Mutations in a minibinder against a glyoxalase-family protein

The target was a glyoxalase/bleomycin resistance protein/dioxygenase from Pseudomonadota.

Target sequence: MPRLNRIIETALYVDDLDRAQAFYETKLGLKPMLKTRTLFAYDVGGASVLLLFLRGQALLTQSSAKGNIPPHDGSGPLHICFAIDTSELAAWEERLQQHGIDIEGRMSWDRGGNSVYFRDPDGHLLELMTPGIWPNY

Starting binder sequence: HMTEEEREARQLAIEAEMAAKQLIHLMMRLRELLEESGDEELEERIEEELEERVEKVEEAFAENDDEKALELAEDAIDFVEEEIEELEQ

Here is the predicted structure of the unmutated complex.
Amino acid sequence: MPRLNRIIETALYVDDLDRAQAFYETKLGLKPMLKTRTLFAYDVGGASVLLLFLRGQALLTQSSAKGNIPPHDGSGPLHICFAIDTSELAAWEERLQQHGIDIEGRMSWDRGGNSVYFRDPDGHLLELMTPGIWPNY
Amino acid sequence: HMTEEEREARQLAIEAEMAAKQLIHLMMRLRELLEESGDEELEERIEEELEERVEKVEEAFAENDDEKALELAEDAIDFVEEEIEELEQ
Repeated sequence: MPRLNRIIETALYVDDLDRAQAFYETKLGLKPMLKTRTLFAYDVGGASVLLLFLRGQALLTQSSAKGNIPPHDGSGPLHICFAIDTSELAAWEERLQQHGIDIEGRMSWDRGGNSVYFRDPDGHLLELMTPGIWPNY
Repeated sequence: HMTEEEREARQLAIEAEMAAKQLIHLMMRLRELLEESGDEELEERIEEELEERVEKVEEAFAENDDEKALELAEDAIDFVEEEIEELEQ
């Protein structure tokens, strides 16, 4: 049986890449890998990539001699979660407050993990999660 | 209805974008290998070269110069592929 190993990329769709950049880079501190006119790519922990697509710009198949990428798009609110170290949770809550980001929700999970929830500029639900929630985290 | 010039410009933009996506994937593999190597001086030198190349690619995209963006992305791909090959030996 072939296996899927992990999720290596995840995508969000945004209405304004410059607005998203100001949030994800300045407020969240993500490191850009590459930016095009329709796609900003961010390194997340050296192990995965967050792709921010300009909404509506990938609705046609992109074809070349090397192959094709079928169309894709999405609208809000979508949800993604970033893993953080437990020791950094308080610093993250302070950073969110300093940047005017309201924490909309919190969870204390049965295995000891904690989550905080907030919104990006497009209304997507972001979550910071410490270990102790999933069997594999 | 698109003119032939508009179709060619659109196709070039698509190819530049696909090359950028290829570069992103190769950069992830390269960084994984550099971390596994444990060679911090090598990692620093390669990351400096990569950052310089990425900046040129991004600048070409910002200038709406898809031909230059494609060329520079392919040059960066070649650089990253060569470094991956050396690290995998």

All structures and binding outcomes were computed predictions, not measurements.

1. M18I and R31M altered binder helix 1, where M18 lay against target Q62, S64, N68 and I69, and R31 grazed target M33 and D43. What the pair did, basically, was leave predicted binding about as it was, so the starting design remained the current lead. I18 reached only target Q62, while M31 settled against target M33, possibly offsetting that loss.

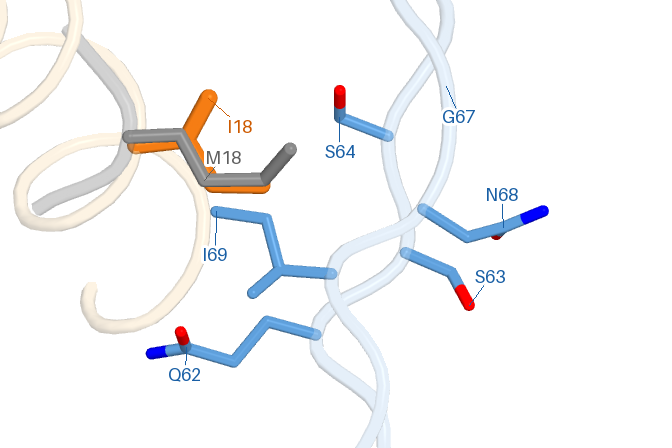
M18I beside target Q62, S64, N68 and I69, with the old side chain gray, the new one orange and target residues blue. Dashes in these pictures mark polar contacts in a single prediction; a bond that most other predictions lack is treated as absent in the text.

2. K21L, I24T, H25R and M28K ran along helix 1. K21 had touched target L39, F53, I69 and Q62; I24, target M33, L34 and A41; H25, target E9; and M28, target M33 and A47–V49. What they produced was weaker predicted binding, and they were dropped. R25 formed a salt bridge with target E9, but the other three made fewer contacts. Polar T24 lost target L34 and may have suited this hydrophobic patch poorly.

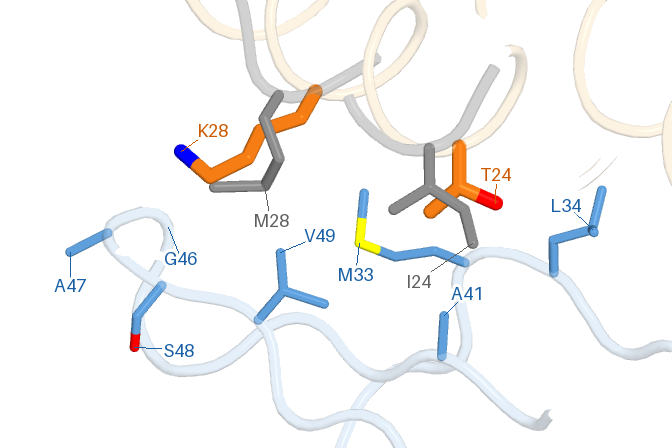
M28K and I24T near target M33, L34, A41 and A47–V49.

3. Q11E, M18Y and A20Y in helix 1 accompanied F61E in helix 2. Q11 had hydrogen-bonded to the target S63 backbone, M18 adjoined target Q62 and I69, A20 skimmed target L34 and T36, and F61 rested on target T36. Against the current lead, the variant was predicted to be far worse. No reliable complex emerged, perhaps because the tyrosines crowded the interface or an aromatic contact was lost.

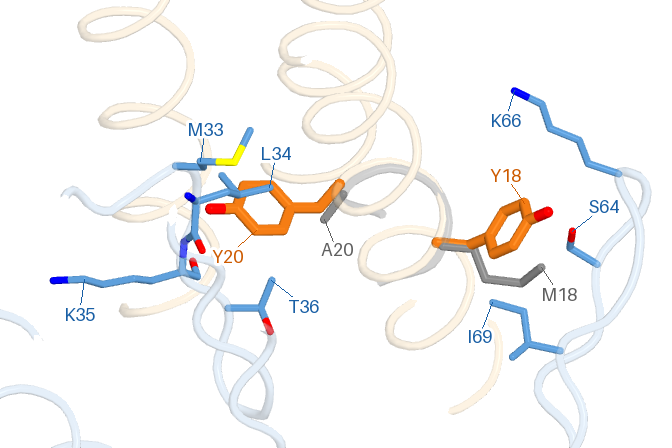
M18Y and A20Y, laid onto the earlier design's pose, near target L34, T36, S64 and I69.

4. E58I and E63N lay in helix 2. E58 had touched target L34 and K35, hydrogen-bonding to the latter's backbone, while E63 had no stable contact. These mutations basically left predicted binding unchanged and were not kept. I58 retained both neighbours without the hydrogen bond, suggesting that the bond was dispensable.

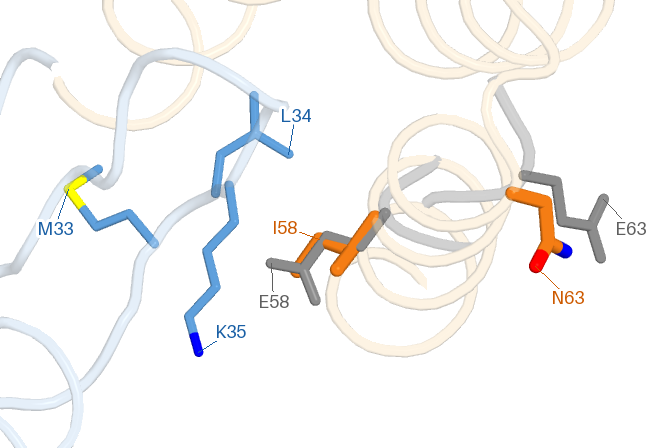
E58I and E63N, with target M33, L34 and K35.

5. I24H, H25R and M28K replaced helix 1 residues facing the target's M33/L34/A41 patch, E9 and A47–V49, respectively. The result, where the target was concerned, was much weaker predicted binding. The variant could not be placed with confidence. Since variant 2 had remained docked with R25 and K28, the larger, polar H24 was the likeliest cause.

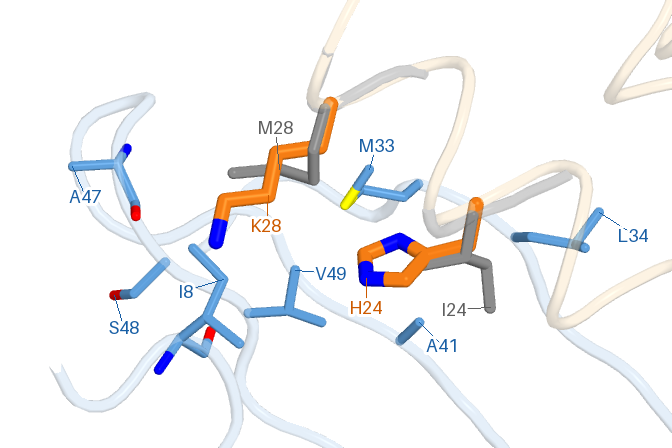
I24H and M28K, laid onto the earlier design's pose, near target M33, L34, A41 and V49.

6. L12I, M28K and E32I fell in helix 1, where only M28 had engaged the target steadily, at M33 and A47–V49. Relative to the current lead, predicted binding was better, and all three were carried forward. K28 formed a salt bridge with target D43 and hydrogen bonds to the target G46 and S48 backbone, while I32 met target A47 and I12 stayed clear. Lysine plausibly supplied both a nonpolar stem and a charged tip, although it had made no such bonds in variant 2.

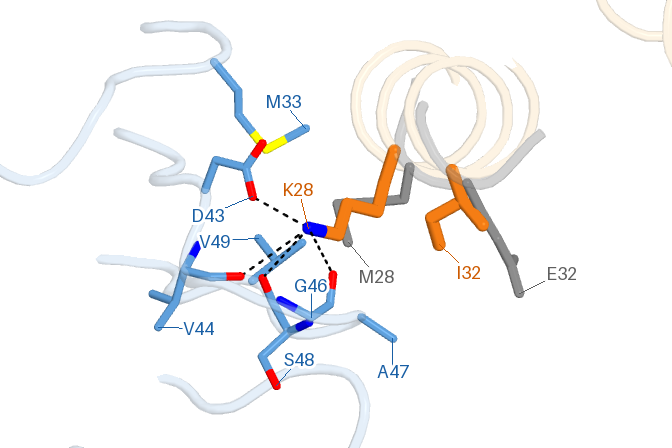
M28K and E32I near target D43, G46, A47, S48 and V49.

7. Q11R, A20K, I24V and K28F changed helix 1. Q11 had bonded to target S63, A20 and I24 bordered target L34, and K28 paired with target D43. What the set did was sharply reduce predicted binding, and it was discarded. No dependable binding mode was found. Phenylalanine could not replace the lysine's polar bonds, though the new charges may also have interfered.

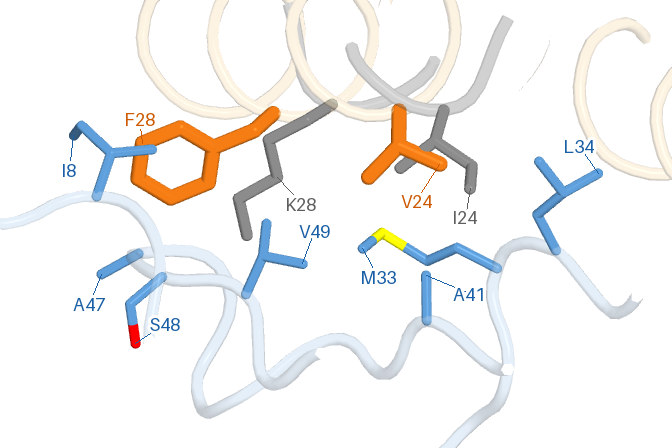
K28F and I24V near target M33, L34, A41 and A47–V49.

8. I24V and H25R altered adjacent helix 1 residues: I24 had covered target M33, L34, L39 and A41, and H25 hydrogen-bonded to target E9. They produced essentially unaltered predicted binding, and the current lead stood. V24 lost only target L39, and R25 formed a salt bridge with target E9. The smaller branched side chain appeared tolerable, at least alongside arginine.

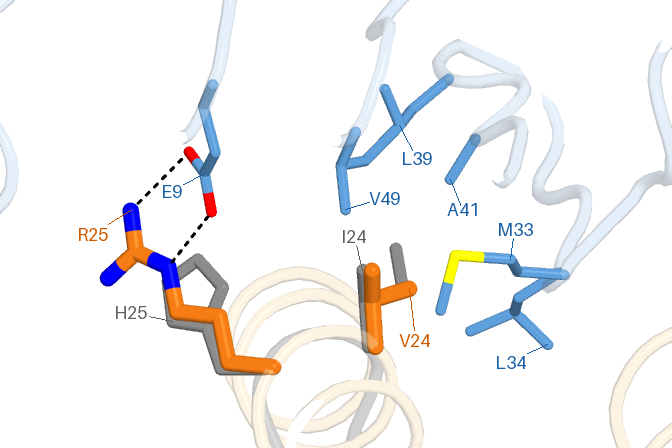
I24V and H25R near target E9, M33, L34, L39 and A41.

9. I24W and M27I replaced helix 1 residues that both touched target M33, with I24 also reaching target L34, L39 and A41. Compared with the current lead, the variant was predicted to bind far worse. It had no trustworthy placement, probably because tryptophan overfilled a space suited to isoleucine or valine, although M27I was not tested alone.

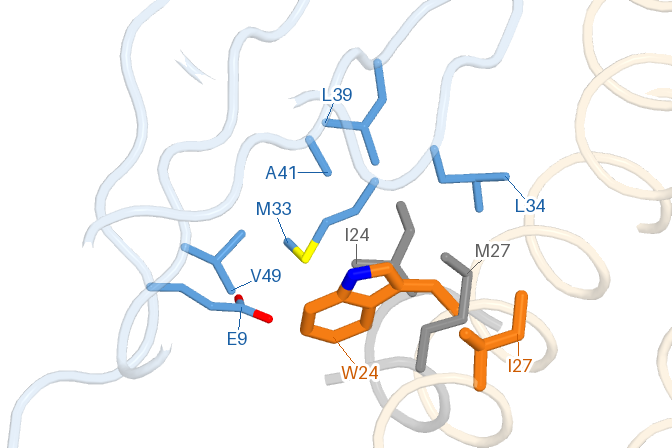
I24W and M27I near target M33, L34, L39 and A41.

10. L23V and K28H in helix 1 came with D66H in helix 3. L23 had touched target L34, while K28 and D66 formed salt bridges with target D43 and R37, respectively. Their effect, basically, was to reduce predicted binding greatly, and none was kept. V23 still met target L34, but H28 made only packing contacts and H66 disengaged. The lost salt bridges were a likely cause.

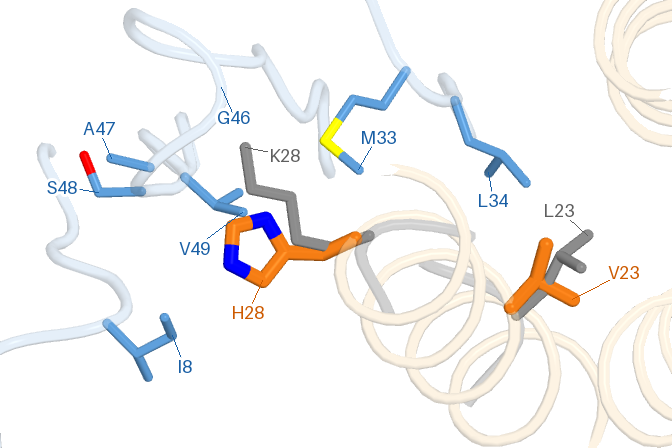
K28H and L23V near target I8, L34 and A47–V49.

11. I14L, A20V and H25M lay in helix 1, where I14 had rested on target Q62, A20 brushed target L34 and T36, and H25 bonded to target E9. What they produced was much weaker predicted binding, leaving the current lead in place. L14 kept its partner, V20 pressed closer to its neighbours, and M25 exchanged target E9 for I8. Binder M18 also shifted, so crowding at position 20 may have compounded the lost hydrogen bond.

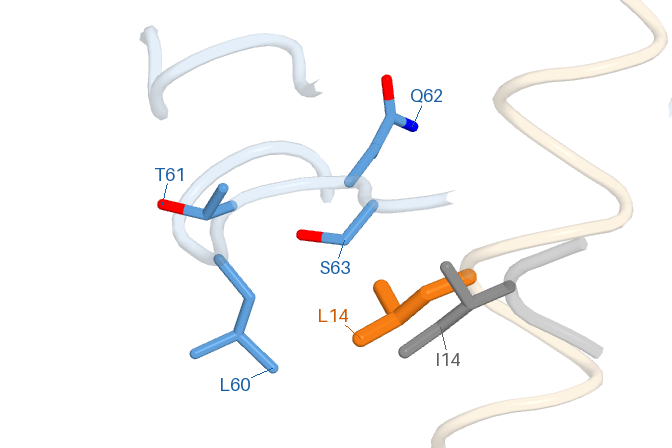
I14L beside target L60, T61, Q62 and S63.

12. K21L, Q22E and R31Y in helix 1 were combined with E63N in helix 2. K21 had contacted target L39 and Q62, and R31 paired with target D43 but lay near the like-charged target K31; the other two had no steady partner. Against the current lead, predicted binding was better, and all four were adopted. L21 rested on target L39, E22 formed a salt bridge with target K66, Y31 lay across target M33 and D43, and N63 stayed free. Better charge matching may explain the gain.

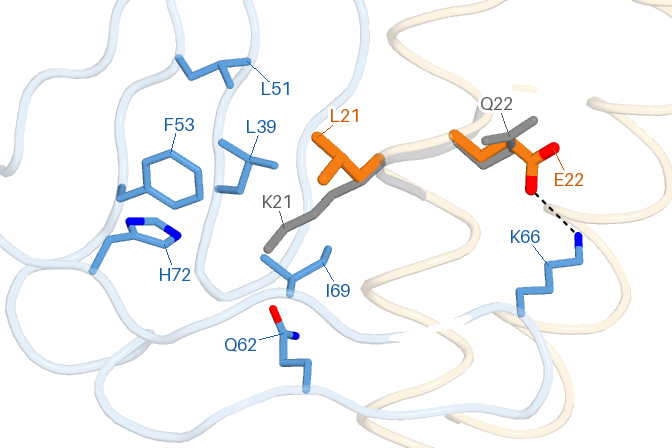
K21L and Q22E near target L39, F53, Q62 and K66.

13. E17H and H25R replaced helix 1 residues that had hydrogen-bonded to the target, E17 at T38 and Q62, and H25 at E9. What the pair did was boost predicted binding, and the variant became the current lead. H17 lay against target L39, and R25 formed a salt bridge with target E9. That bridge had brought no net gain in variant 8, so H17 or the changed background probably mattered too.

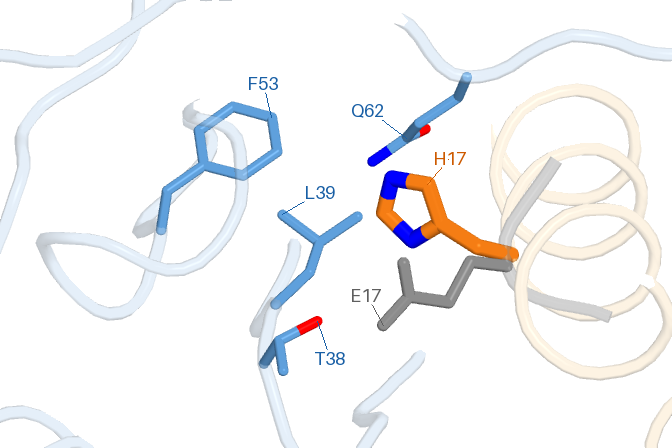
E17H near target T38, L39, F53 and Q62.

14. L21V and I24L (helix 1) joined V54N (helix 2) and E74D (helix 3). L21 had touched target L39, I24 covered target M33, L34 and A41, V54 skirted target M33 and L34, and E74 was unengaged. The outcome was much weaker predicted binding, and the set was dropped. N54 hydrogen-bonded to the target M33 backbone, but V21 scarcely reached target L39 and L24 kept only target L34. Side-chain shape thus seemed to matter as well as hydrophobicity.

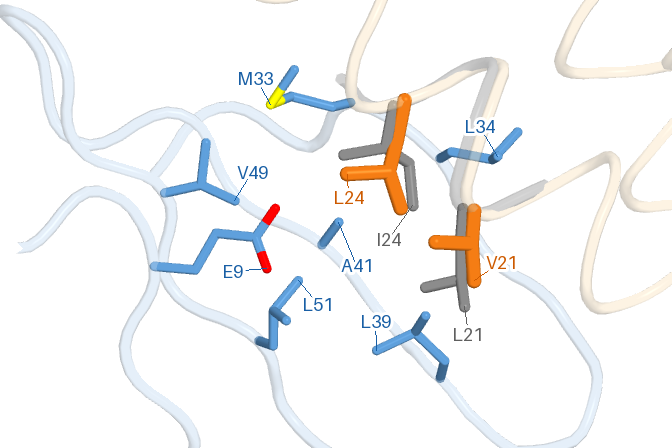
I24L and L21V near target M33, L34, L39 and A41.

15. H17K, R25N, M27Y and K28Y altered helix 1 residues that had contacted target L39, E9, M33 and D43, respectively. Relative to the current lead, the variant was predicted to be far worse. No credible complex was obtained, plausibly because the salt bridges from positions 25 and 28 were removed and bulky rings added.

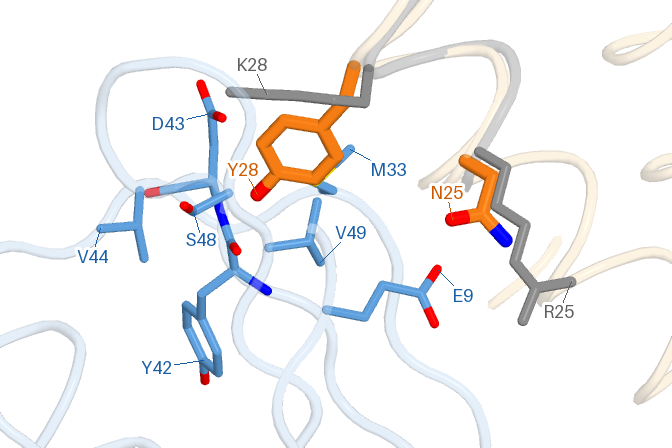
K28Y and R25N, laid onto the earlier design's pose, near target E9, D43, S48 and V49.

16. L21K, R25H and Y31R restored starting residues in helix 1, where L21 had met target L39, R25 target E9, and Y31 target M33 and D43. These mutations reduced predicted binding and were not kept. K21 turned to target E9, which H25 also hydrogen-bonded, and R31 only grazed its neighbours. The lysine's new salt bridge apparently did not repay the lost packing.

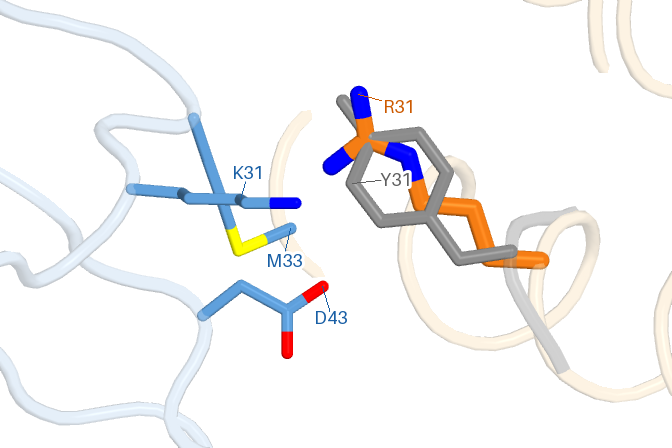
Y31R near target K31, M33 and D43.

17. L21E, V54D and D66W spanned helices 1, 2 and 3. L21 had touched target L39, V54 lay at the edge of target M33 and L34, and D66 paired with target R37. What they produced was far weaker predicted binding, so the current lead was retained. The docking was uncertain, perhaps because carboxylates now faced hydrophobic surface and a salt bridge was gone.

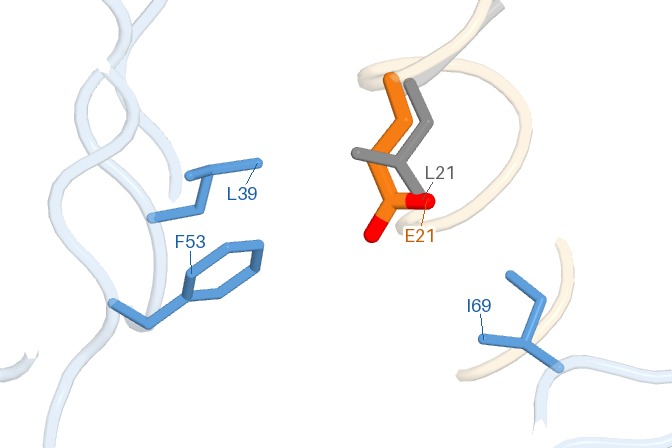
L21E, laid onto the earlier design's pose, near target L39, F53 and I69.

18. V54L and F61R lay in helix 2, where V54 had lightly touched target M33 and L34, and F61 rested on target T36 with a backbone hydrogen bond to target R37. Against the current lead, predicted binding was far worse. L54 remained peripheral, and R61 gained a salt bridge with target D18 and contact with target F40. Binder E58 and N64 lost hydrogen bonds, but the contacts did not clearly explain so large a decline.

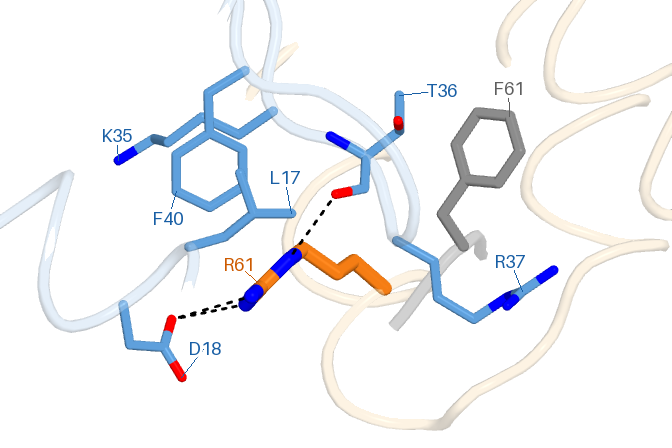
F61R near target D18, T36, R37 and F40.

19. H17N and M18R changed helix 1, where H17 had touched target L39 and M18 lay along target Q62–S64 and I69. What the pair did, basically, was reduce predicted binding, and it was not adopted. N17 made only glancing contacts, while R18 left the methionine's site and approached target K66. Lost packing and repulsion between positive charges were the likely causes.

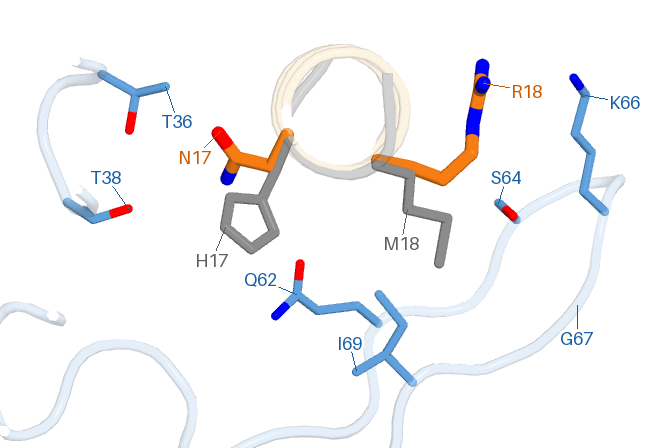
M18R and H17N near target T36, T38, Q62, K66 and I69.

Variant 13 was the best design overall and was predicted to bind far better than the start, with a confidently modelled interface. It carried L12I, E17H, K21L, Q22E, H25R, M28K, R31Y, E32I and E63N.

Final binder sequence: HMTEEEREARQIAIEAHMAALELIRLMKRLYILLEESGDEELEERIEEELEERVEKVEEAFANNDDEKALELAEDAIDFVEEEIEELEQ

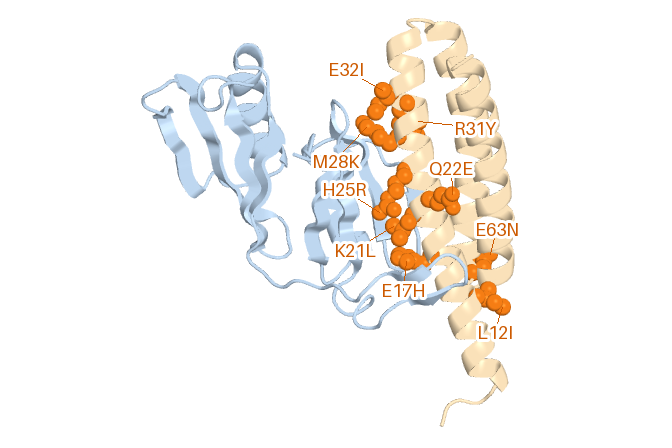
The final complex, with the target pale blue, the binder pale orange and side chains that differ from the start as orange spheres.

Because mutations were always made in groups, individual preferences remained inferences. The predictions favored a helix 1 face with a compact hydrophobic centre: isoleucine, or possibly valine, at binder position 24 against target M33, L34 and A41, flanked by L23 and M27. They also favored binder H17 and L21 against target L39, M18 along target Q62–S64, Y31 over target M33, I32 on target A47 and F61 on target T36. Around these, they favored complementary charges, pairing binder K28 with target D43 and nearby backbone, binder R25 with target E9, binder E22 with target K66 and binder D66 with target R37.

The predictions disfavored variants with polar, bulky or differently branched residues at binder position 24, anything larger than alanine at 20, rings at 28, arginine at 18 or charged residues at 61. An added salt bridge did not by itself ensure better predicted binding, particularly where nonpolar packing was lost.